The target is a DUF732 domain-containing protein from the bacterium Amycolatopsis, and the sequence used here may be just one domain of it. The binder is an antibody Fv, made of heavy-chain (HC) and light-chain (LC) variable domains.

Target sequence: MNRTIARATGAAVVLAGLMTLAPSVASAEETRAFLGTTVEKTSASAKRTALQQAYDHASAYGYTQDQCVIIHLYSVKISFVMYRGEAGIHCTK

Starting design: VH: EVQLVESGGGLVQPGGSLRLSCAASGFDLYYYDMHWVRQAPGKGLEWLGEIQAISGTTDYADSVKGRFTISADTSKNTAYLQMNSLRAEDTAVYYCARESVTGLDFYFAYWGQGTLVTVSS VL: DIQMTQSPSSLSASVGDRVTITCRASQDISDYLAWYQQKPGKAPKLLIYSADTLESGVPSRFSGSGSGTDFTLTISSLQPEDFATYYCQQLDINPLTFGQGTKVEIK

The predicted pose of the binder on its target:
Amino acid sequence: MNRTIARATGAAVVLAGLMTLAPSVASAEETRAFLGTTVEKTSASAKRTALQQAYDHASAYGYTQDQCVIIHLYSVKISFVMYRGEAGIHCTK
Amino acid sequence: EVQLVESGGGLVQPGGSLRLSCAASGFDLYYYDMHWVRQAPGKGLEWLGEIQAISGTTDYADSVKGRFTISADTSKNTAYLQMNSLRAEDTAVYYCARESVTGLDFYFAYWGQGTLVTVSS
Amino acid sequence: DIQMTQSPSSLSASVGDRVTITCRASQDISDYLAWYQQKPGKAPKLLIYSADTLESGVPSRFSGSGSGTDFTLTISSLQPEDFATYYCQQLDINPLTFGQGTKVEIK
């Protein structure tokens, strides 16, 4: 997991293990995952807008961008002219 | 600290093949786009292609498409450039670079030292 | 493909001069543009990303501006260590492309 034991093998989806680690943090600290998925004409735009969408979702739950770390960010070409962007962030407040 | 080290360069005859390695440390290559860029002696920079290990997506410049293949072995944290059907114009220093993200901004902050490939009869 | 055209291809200037290098994209690339400095025998070093954002540790005499197709790198007061070749790069659409380079020589 992300804390003292692992980089955000954030690929929360990519972590092959399905074992969840109990949080070791004081009960006041709150960590949540947010995702973004977008479709754009360029790889860069797809990644940027997916990441912005993830941050917007986090903002709706009271997180600021500086409270978040990127777990994954990539694009996939889905046609001759379109890319799907995928972003995952973990935010702690 | 983030570090990239290219290796595998050398002298090869036209029509030959060579595989370059980009050993990464200080980060998990799985989560970052990795790029190859070359520079012929006395010339500018030319982007060759990229790999996104997490999605398996690759892309190539037209000048090398069909001859060069980019791959990654995440268990070794290493990216590769397989170069086939080499030509004299492929003579260059070959760099790998990691695409970096800050906020919503994308850029190549980390480069290896480069490895020289010379294609000559 | 997006062509990146730098101007001038080379220049000579004195220490203390203001130096301006331009980069033109063949189509709108928004702000997906970076500037690099390269000294002989070394890998490129990032100076500016997203057209106008200075990389950490880069001296404040370097600045970037522009959006769309026309971009400028400015060195406000040229220093002896700024002798190098400068490249712009678009990061909007593959194939990613670099300008031809601008060699800056100190008189």

Numbering runs sequentially along each chain rather than following an antibody scheme. Binder residues always carry HC or LC, and all others belong to the target.

The site spans a helix and the strands beside it. The helix presents positively charged K47 and R48, followed by L51, Q52 and Y55, with T42 in the loop just before it. A strand runs from I70 to V76, and Y83 lies in another. None of these binders has been made or tested, so every structure and outcome below is a computed prediction.

## Round 1: HC position 54

Q: What does HC I54P do in CDR-H2?

A: It ranks lower than the start, which remains the working design. The isoleucine lies against H72 and Y74 on the target's strand, whereas proline makes no lasting contact. The pose shifts, and neighbouring HC S55 loses Y74 too. Proline's short ring and constrained backbone probably keep the loop from settling onto the strand.

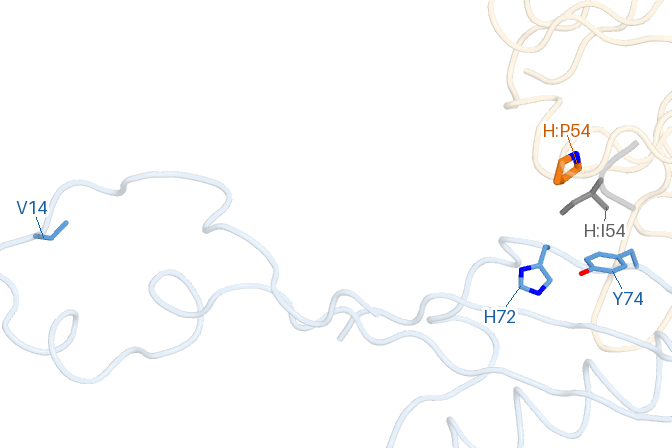
HC I54P near target V14, H72 and Y74, with the old side chain in gray, the new one in orange and target residues in blue. Throughout, dashed lines are the polar contacts of just the one model drawn; the text follows the consensus of the predictions, so the two can differ.

## Round 2: HC positions 30 and 104

Q: How do HC Y30R in CDR-H1 and HC L104Q in CDR-H3 fare together?

A: The pair ranks far lower and is dropped. No reliable pose emerges, so the new contacts are unknown. In the working design, HC Y30 has no consistent contact, while HC L104 nestles among R48, L51, Q52 and Y55 and hydrogen-bonds to R48 through its backbone. A polar glutamine in that partly hydrophobic spot is the likelier cause, though this round cannot separate the substitutions.

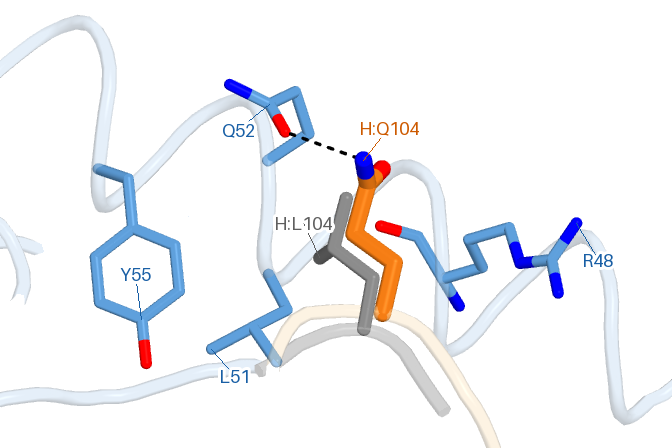
HC L104Q with target R48, L51, Q52 and Y55.

## Round 3: HC position 54

Q: How does HC I54L compare?

A: It ranks about level, and isoleucine stays. The pose moves, but leucine covers H72 and Y74 just as its isomer does. Taken with round 1, this suggests that the strand suits an aliphatic side chain of this size, wherever it branches.

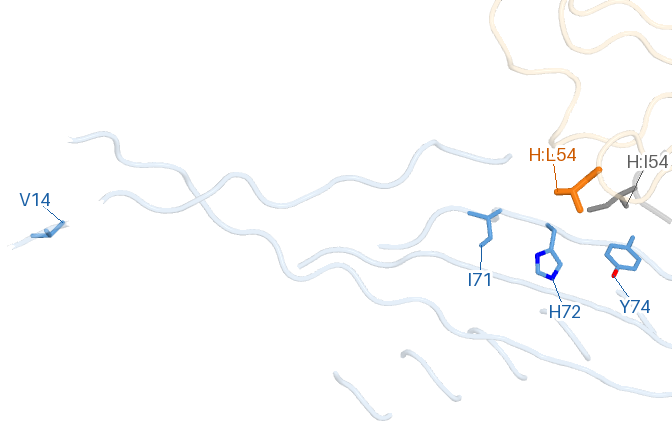
HC I54L with target V14, I71, H72 and Y74.

## Round 4: HC position 30

Q: What happens with HC Y30R alone?

A: Predicted binding is essentially unchanged, and the substitution is not kept. Neither tyrosine nor arginine holds a contact with the target. The pose shifts and HC I54 slips off Y74, at no evident cost. This points to HC L104Q as the main problem in round 2.

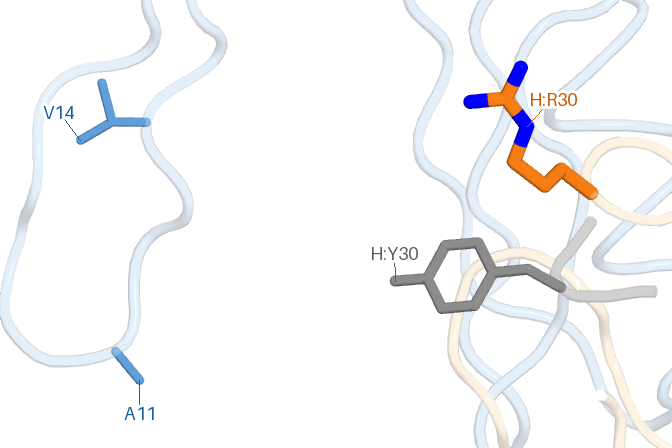
HC Y30R with target A11 and V14.

## Round 5: HC position 99

Q: What is the effect of HC E99D in CDR-H3?

A: It is predicted to weaken binding greatly, so glutamate stays. HC E99 forms a salt bridge with K47, and with aspartate the complex has no dependable pose. The charge is the same, but the side chain is one methylene shorter. A reasonable inference is that the carboxylate needs glutamate's reach to meet the lysine.

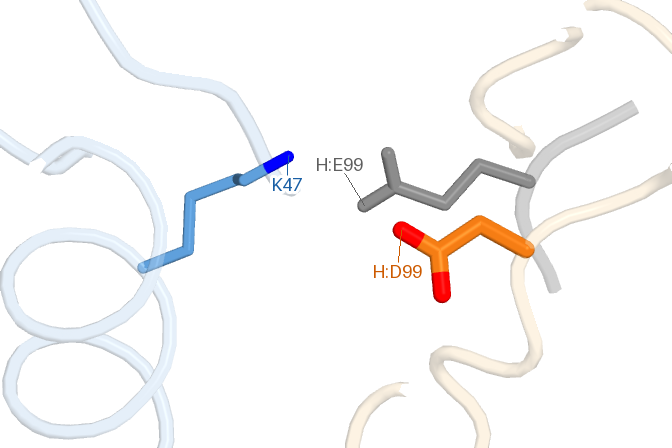
HC E99D with target K47.

## Round 6: HC position 104

Q: Where does HC L104G rank?

A: Far lower than the working design, which stands. Glycine keeps the backbone hydrogen bond to R48 but has no side chain to fill the space among R48, L51, Q52 and Y55. The pose shifts and HC F106 picks up A44, without making up the difference. The leucine side chain appears to be a central anchor, although glycine may also loosen the loop.

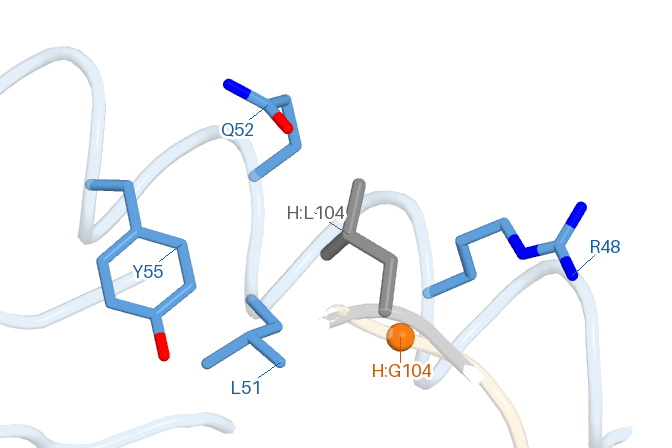
HC L104G with target R48, L51, Q52 and Y55.

## Round 7: LC position 93

Q: What does LC I93L do in CDR-L3?

A: It ranks higher and becomes the working design. Isoleucine touches only T42. In a shifted pose, leucine keeps that contact and also reaches Y83. Leucine branches one carbon farther from the backbone, which plausibly brings its methyl groups up to the aromatic ring. The swap that made no difference at HC 54 finds a new partner here.

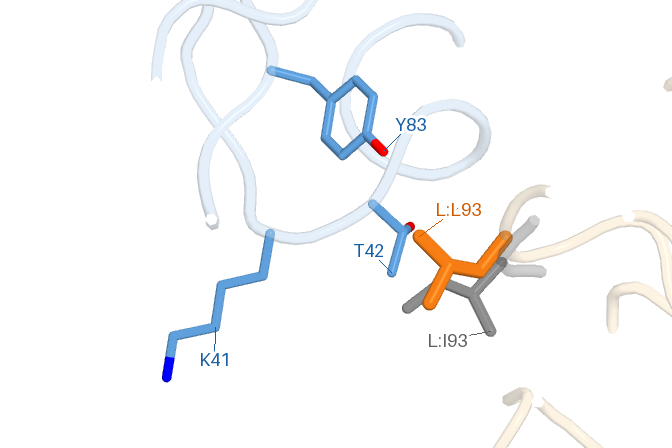
LC I93L with target K41, T42 and Y83.

## Round 8: LC position 92

Q: How does LC D92Y fare, next door in CDR-L3?

A: It is expected to hurt and is set aside. In the working design, the aspartate rests against T42 and hydrogen-bonds to it, while its backbone pairs with that of A44. Tyrosine still touches T42 but loses those bonds, and LC L93 comes away from Y83. The bulky ring probably stops the loop from sitting close to the start of the helix.

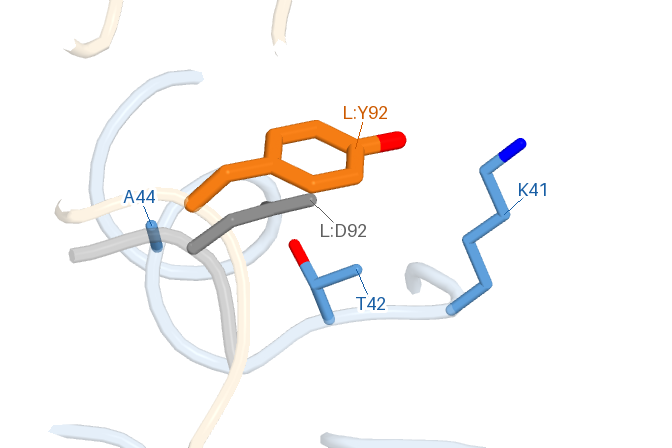
LC D92Y with target K41, T42 and A44.

## Round 9: LC positions 31 and 91

Q: What comes of combining LC D31S in CDR-L1 with LC L91A in CDR-L3?

A: The result is a much poorer predicted binder and is not carried forward. It has no trustworthy pose. LC D31 normally forms a salt bridge with R48, which neutral serine cannot do. LC L91 only grazes A44, but may support the surrounding loops. Either loss could be responsible, since neither is tested alone.

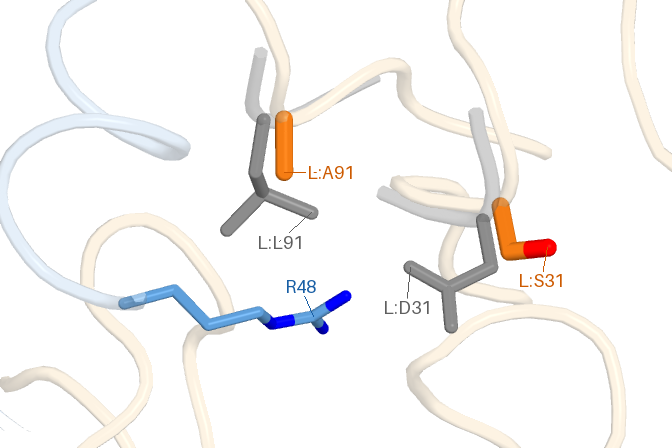
LC L91A and LC D31S near target R48, with the variant laid onto the earlier design's pose.

## Round 10: HC position 104

Q: What about HC L104M?

A: Methionine ranks lower, so leucine stays. The backbone bond to R48 survives, as does packing against R48, L51 and Q52, but the contact with Y55 goes. Hydrophobicity alone seems insufficient: a flexible, unbranched chain may cover this patch less fully than leucine's forked tip.

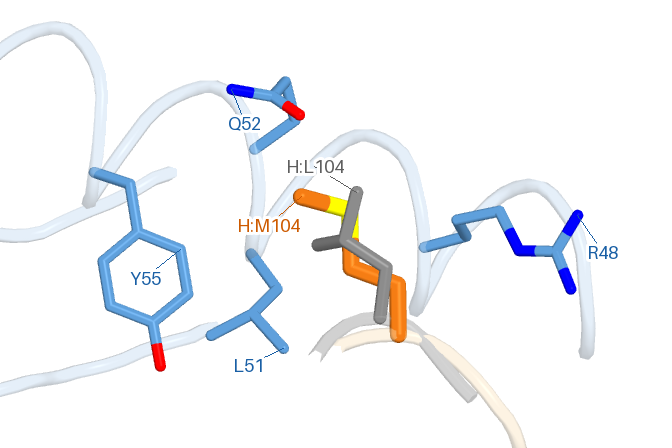
HC L104M with target R48, L51, Q52 and Y55.

## Round 11: HC positions 31 and 55

Q: How do HC Y31R in CDR-H1 and HC S55R in CDR-H2 do as a pair?

A: Together they are predicted to strengthen binding, and both join LC I93L in the working design. At HC 31, tyrosine's packing against I71 gives way to a hydrogen bond from arginine to the I71 backbone. At HC 55, serine touches only Y74, while arginine extends across Y74 and V76. Arginine offers both hydrogen-bond donors and a long stem for packing, which may suit an exposed strand. The gain cannot be assigned to either substitution alone.

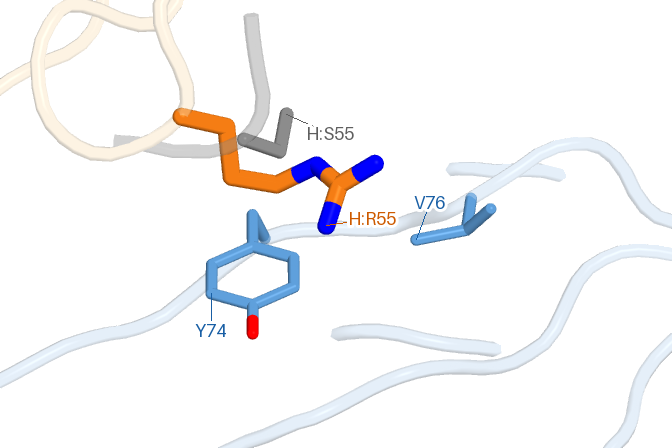
HC S55R with target Y74 and V76.

## Round 12: HC position 55 and LC position 92

Q: What happens when HC R55S is paired with LC D92Y?

A: The variant ranks lower, and the working design is retained. Serine loses arginine's hold on Y74 and V76. The tyrosine at LC 92 touches T42 and bonds to it through the backbone, but aspartate's hydrogen bonds to S43 and A44 disappear. LC L93 again leaves Y83, and HC F106 leaves A44. Because LC D92Y ranks lower by itself in round 8, this says little about the cost of HC R55S.

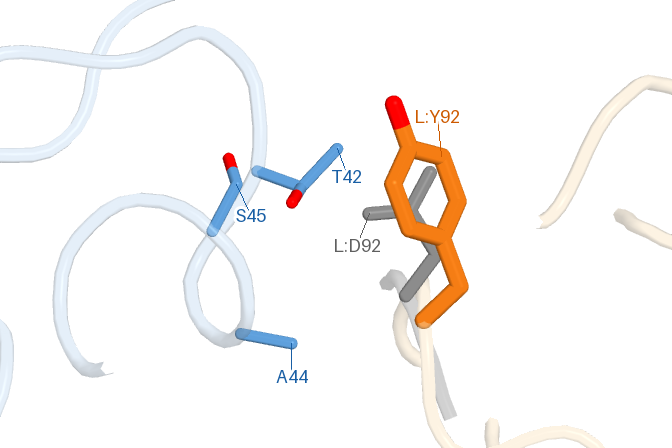
LC D92Y with target T42, A44 and S45.

## Round 13: HC position 103

Q: What is the effect of HC G103Y in CDR-H3?

A: The ranking hardly moves, and glycine stays. Glycine just brushes L51, Y55 and Q65, whereas tyrosine packs against Y55 and Q65. There is evidently room for a ring, but the contacts do not explain why it brings no predicted gain.

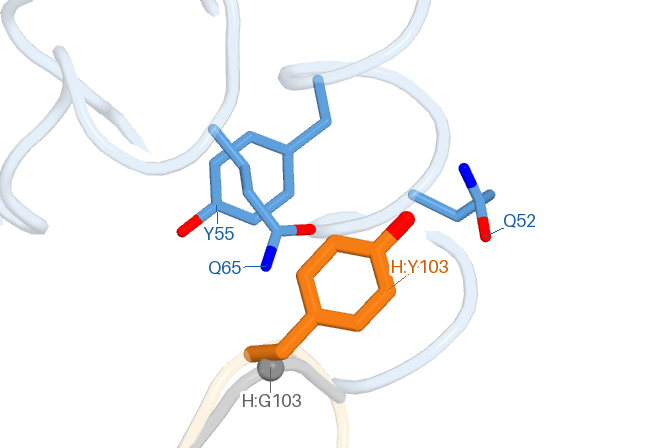
HC G103Y with target Q52, Y55 and Q65.

## Round 14: HC position 104

Q: How does HC L104W compare?

A: Tryptophan gives a poorer predicted binder and is dropped. It keeps the backbone bond to R48 and lies against R48, Q52 and Y55, but misses L51. LC D92 also loses its backbone bond to S43. The broad indole may be too large to settle where leucine does. Like glycine and methionine, it leaves at least part of the patch uncovered.

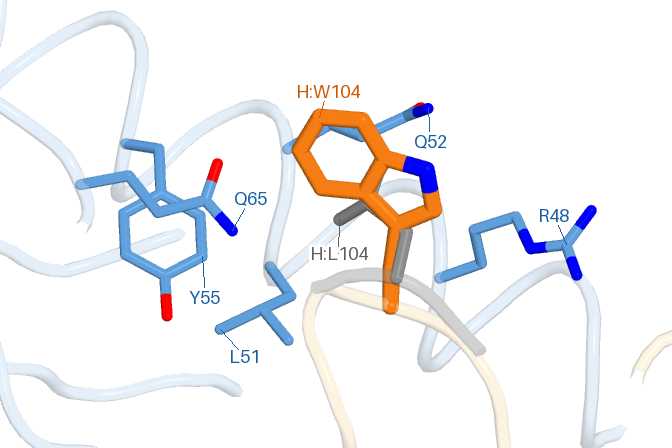
HC L104W with target R48, L51, Q52, Y55 and Q65.

## Round 15: HC position 55 and LC position 96

Q: What does HC R55S do alongside LC L96Y in CDR-L3?

A: The combination ranks lower, leaving the working design as it is. Tyrosine at LC 96 hydrogen-bonds to S43, where leucine has no persistent contact. Meanwhile, serine at HC 55 keeps Y74 but loses V76, and HC I54 loses Y74. Reduced coverage of the strand may outweigh the new bond, though the tyrosine could carry a cost of its own.

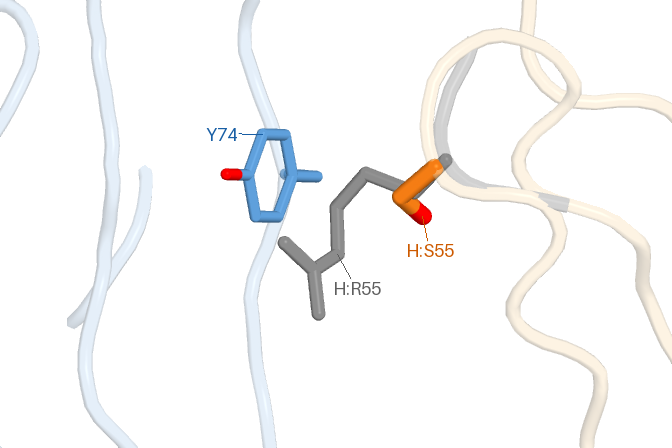
HC R55S with target Y74, showing the old binder laid onto the new pose.

## The final design

The best design is the one from round 11, carrying LC I93L, HC Y31R and HC S55R. It ranks far higher than the start, and its interface is predicted with confidence.

Final design: VH: EVQLVESGGGLVQPGGSLRLSCAASGFDLYRYDMHWVRQAPGKGLEWLGEIQAIRGTTDYADSVKGRFTISADTSKNTAYLQMNSLRAEDTAVYYCARESVTGLDFYFAYWGQGTLVTVSS VL: DIQMTQSPSSLSASVGDRVTITCRASQDISDYLAWYQQKPGKAPKLLIYSADTLESGVPSRFSGSGSGTDFTLTISSLQPEDFATYYCQQLDLNPLTFGQGTKVEIK

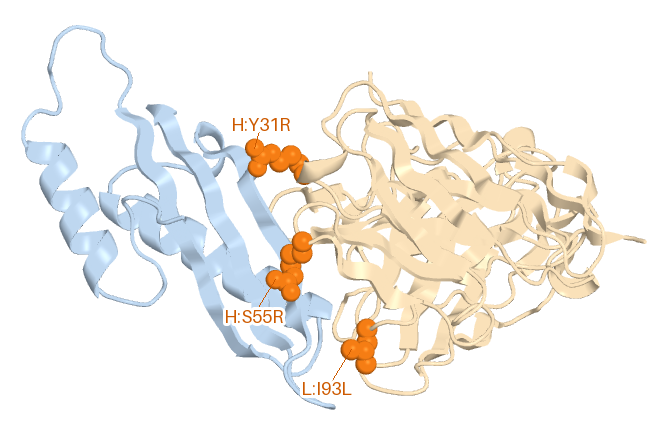
The whole final complex, with the target in pale blue, the binder in pale orange and the side chains that differ from the start as orange spheres.

## What this target wants

The predictions favor acidic side chains facing the helix's positive charges: HC D33 and HC E99 at K47, and HC D105 and LC D31 at R48. Of these, only HC E99 is changed alone, and its length appears essential.

They also favor well-fitted hydrophobic packing. Leucine at HC 104 spans R48, L51, Q52 and Y55, and outranks every replacement tried. HC V101 and HC F106, neither of them varied, extend the packing to I70, L73 and the helix.

Along the strand, the models prefer isoleucine or leucine at HC 54, against H72 and Y74, with arginines at HC 31 and HC 55 as a pair. Around T42, they prefer a compact, hydrogen-bonding aspartate at LC 92 and a leucine at LC 93 that reaches Y83.

The changes predicted to hurt, and so to avoid, are proline at HC 54, a shorter acid at HC 99, tyrosine at LC 92, the pairing of LC D31S with LC L91A, and smaller, bulkier, unbranched or probably polar side chains at HC 104. Extra contacts alone, as at HC 103, need not improve predicted binding.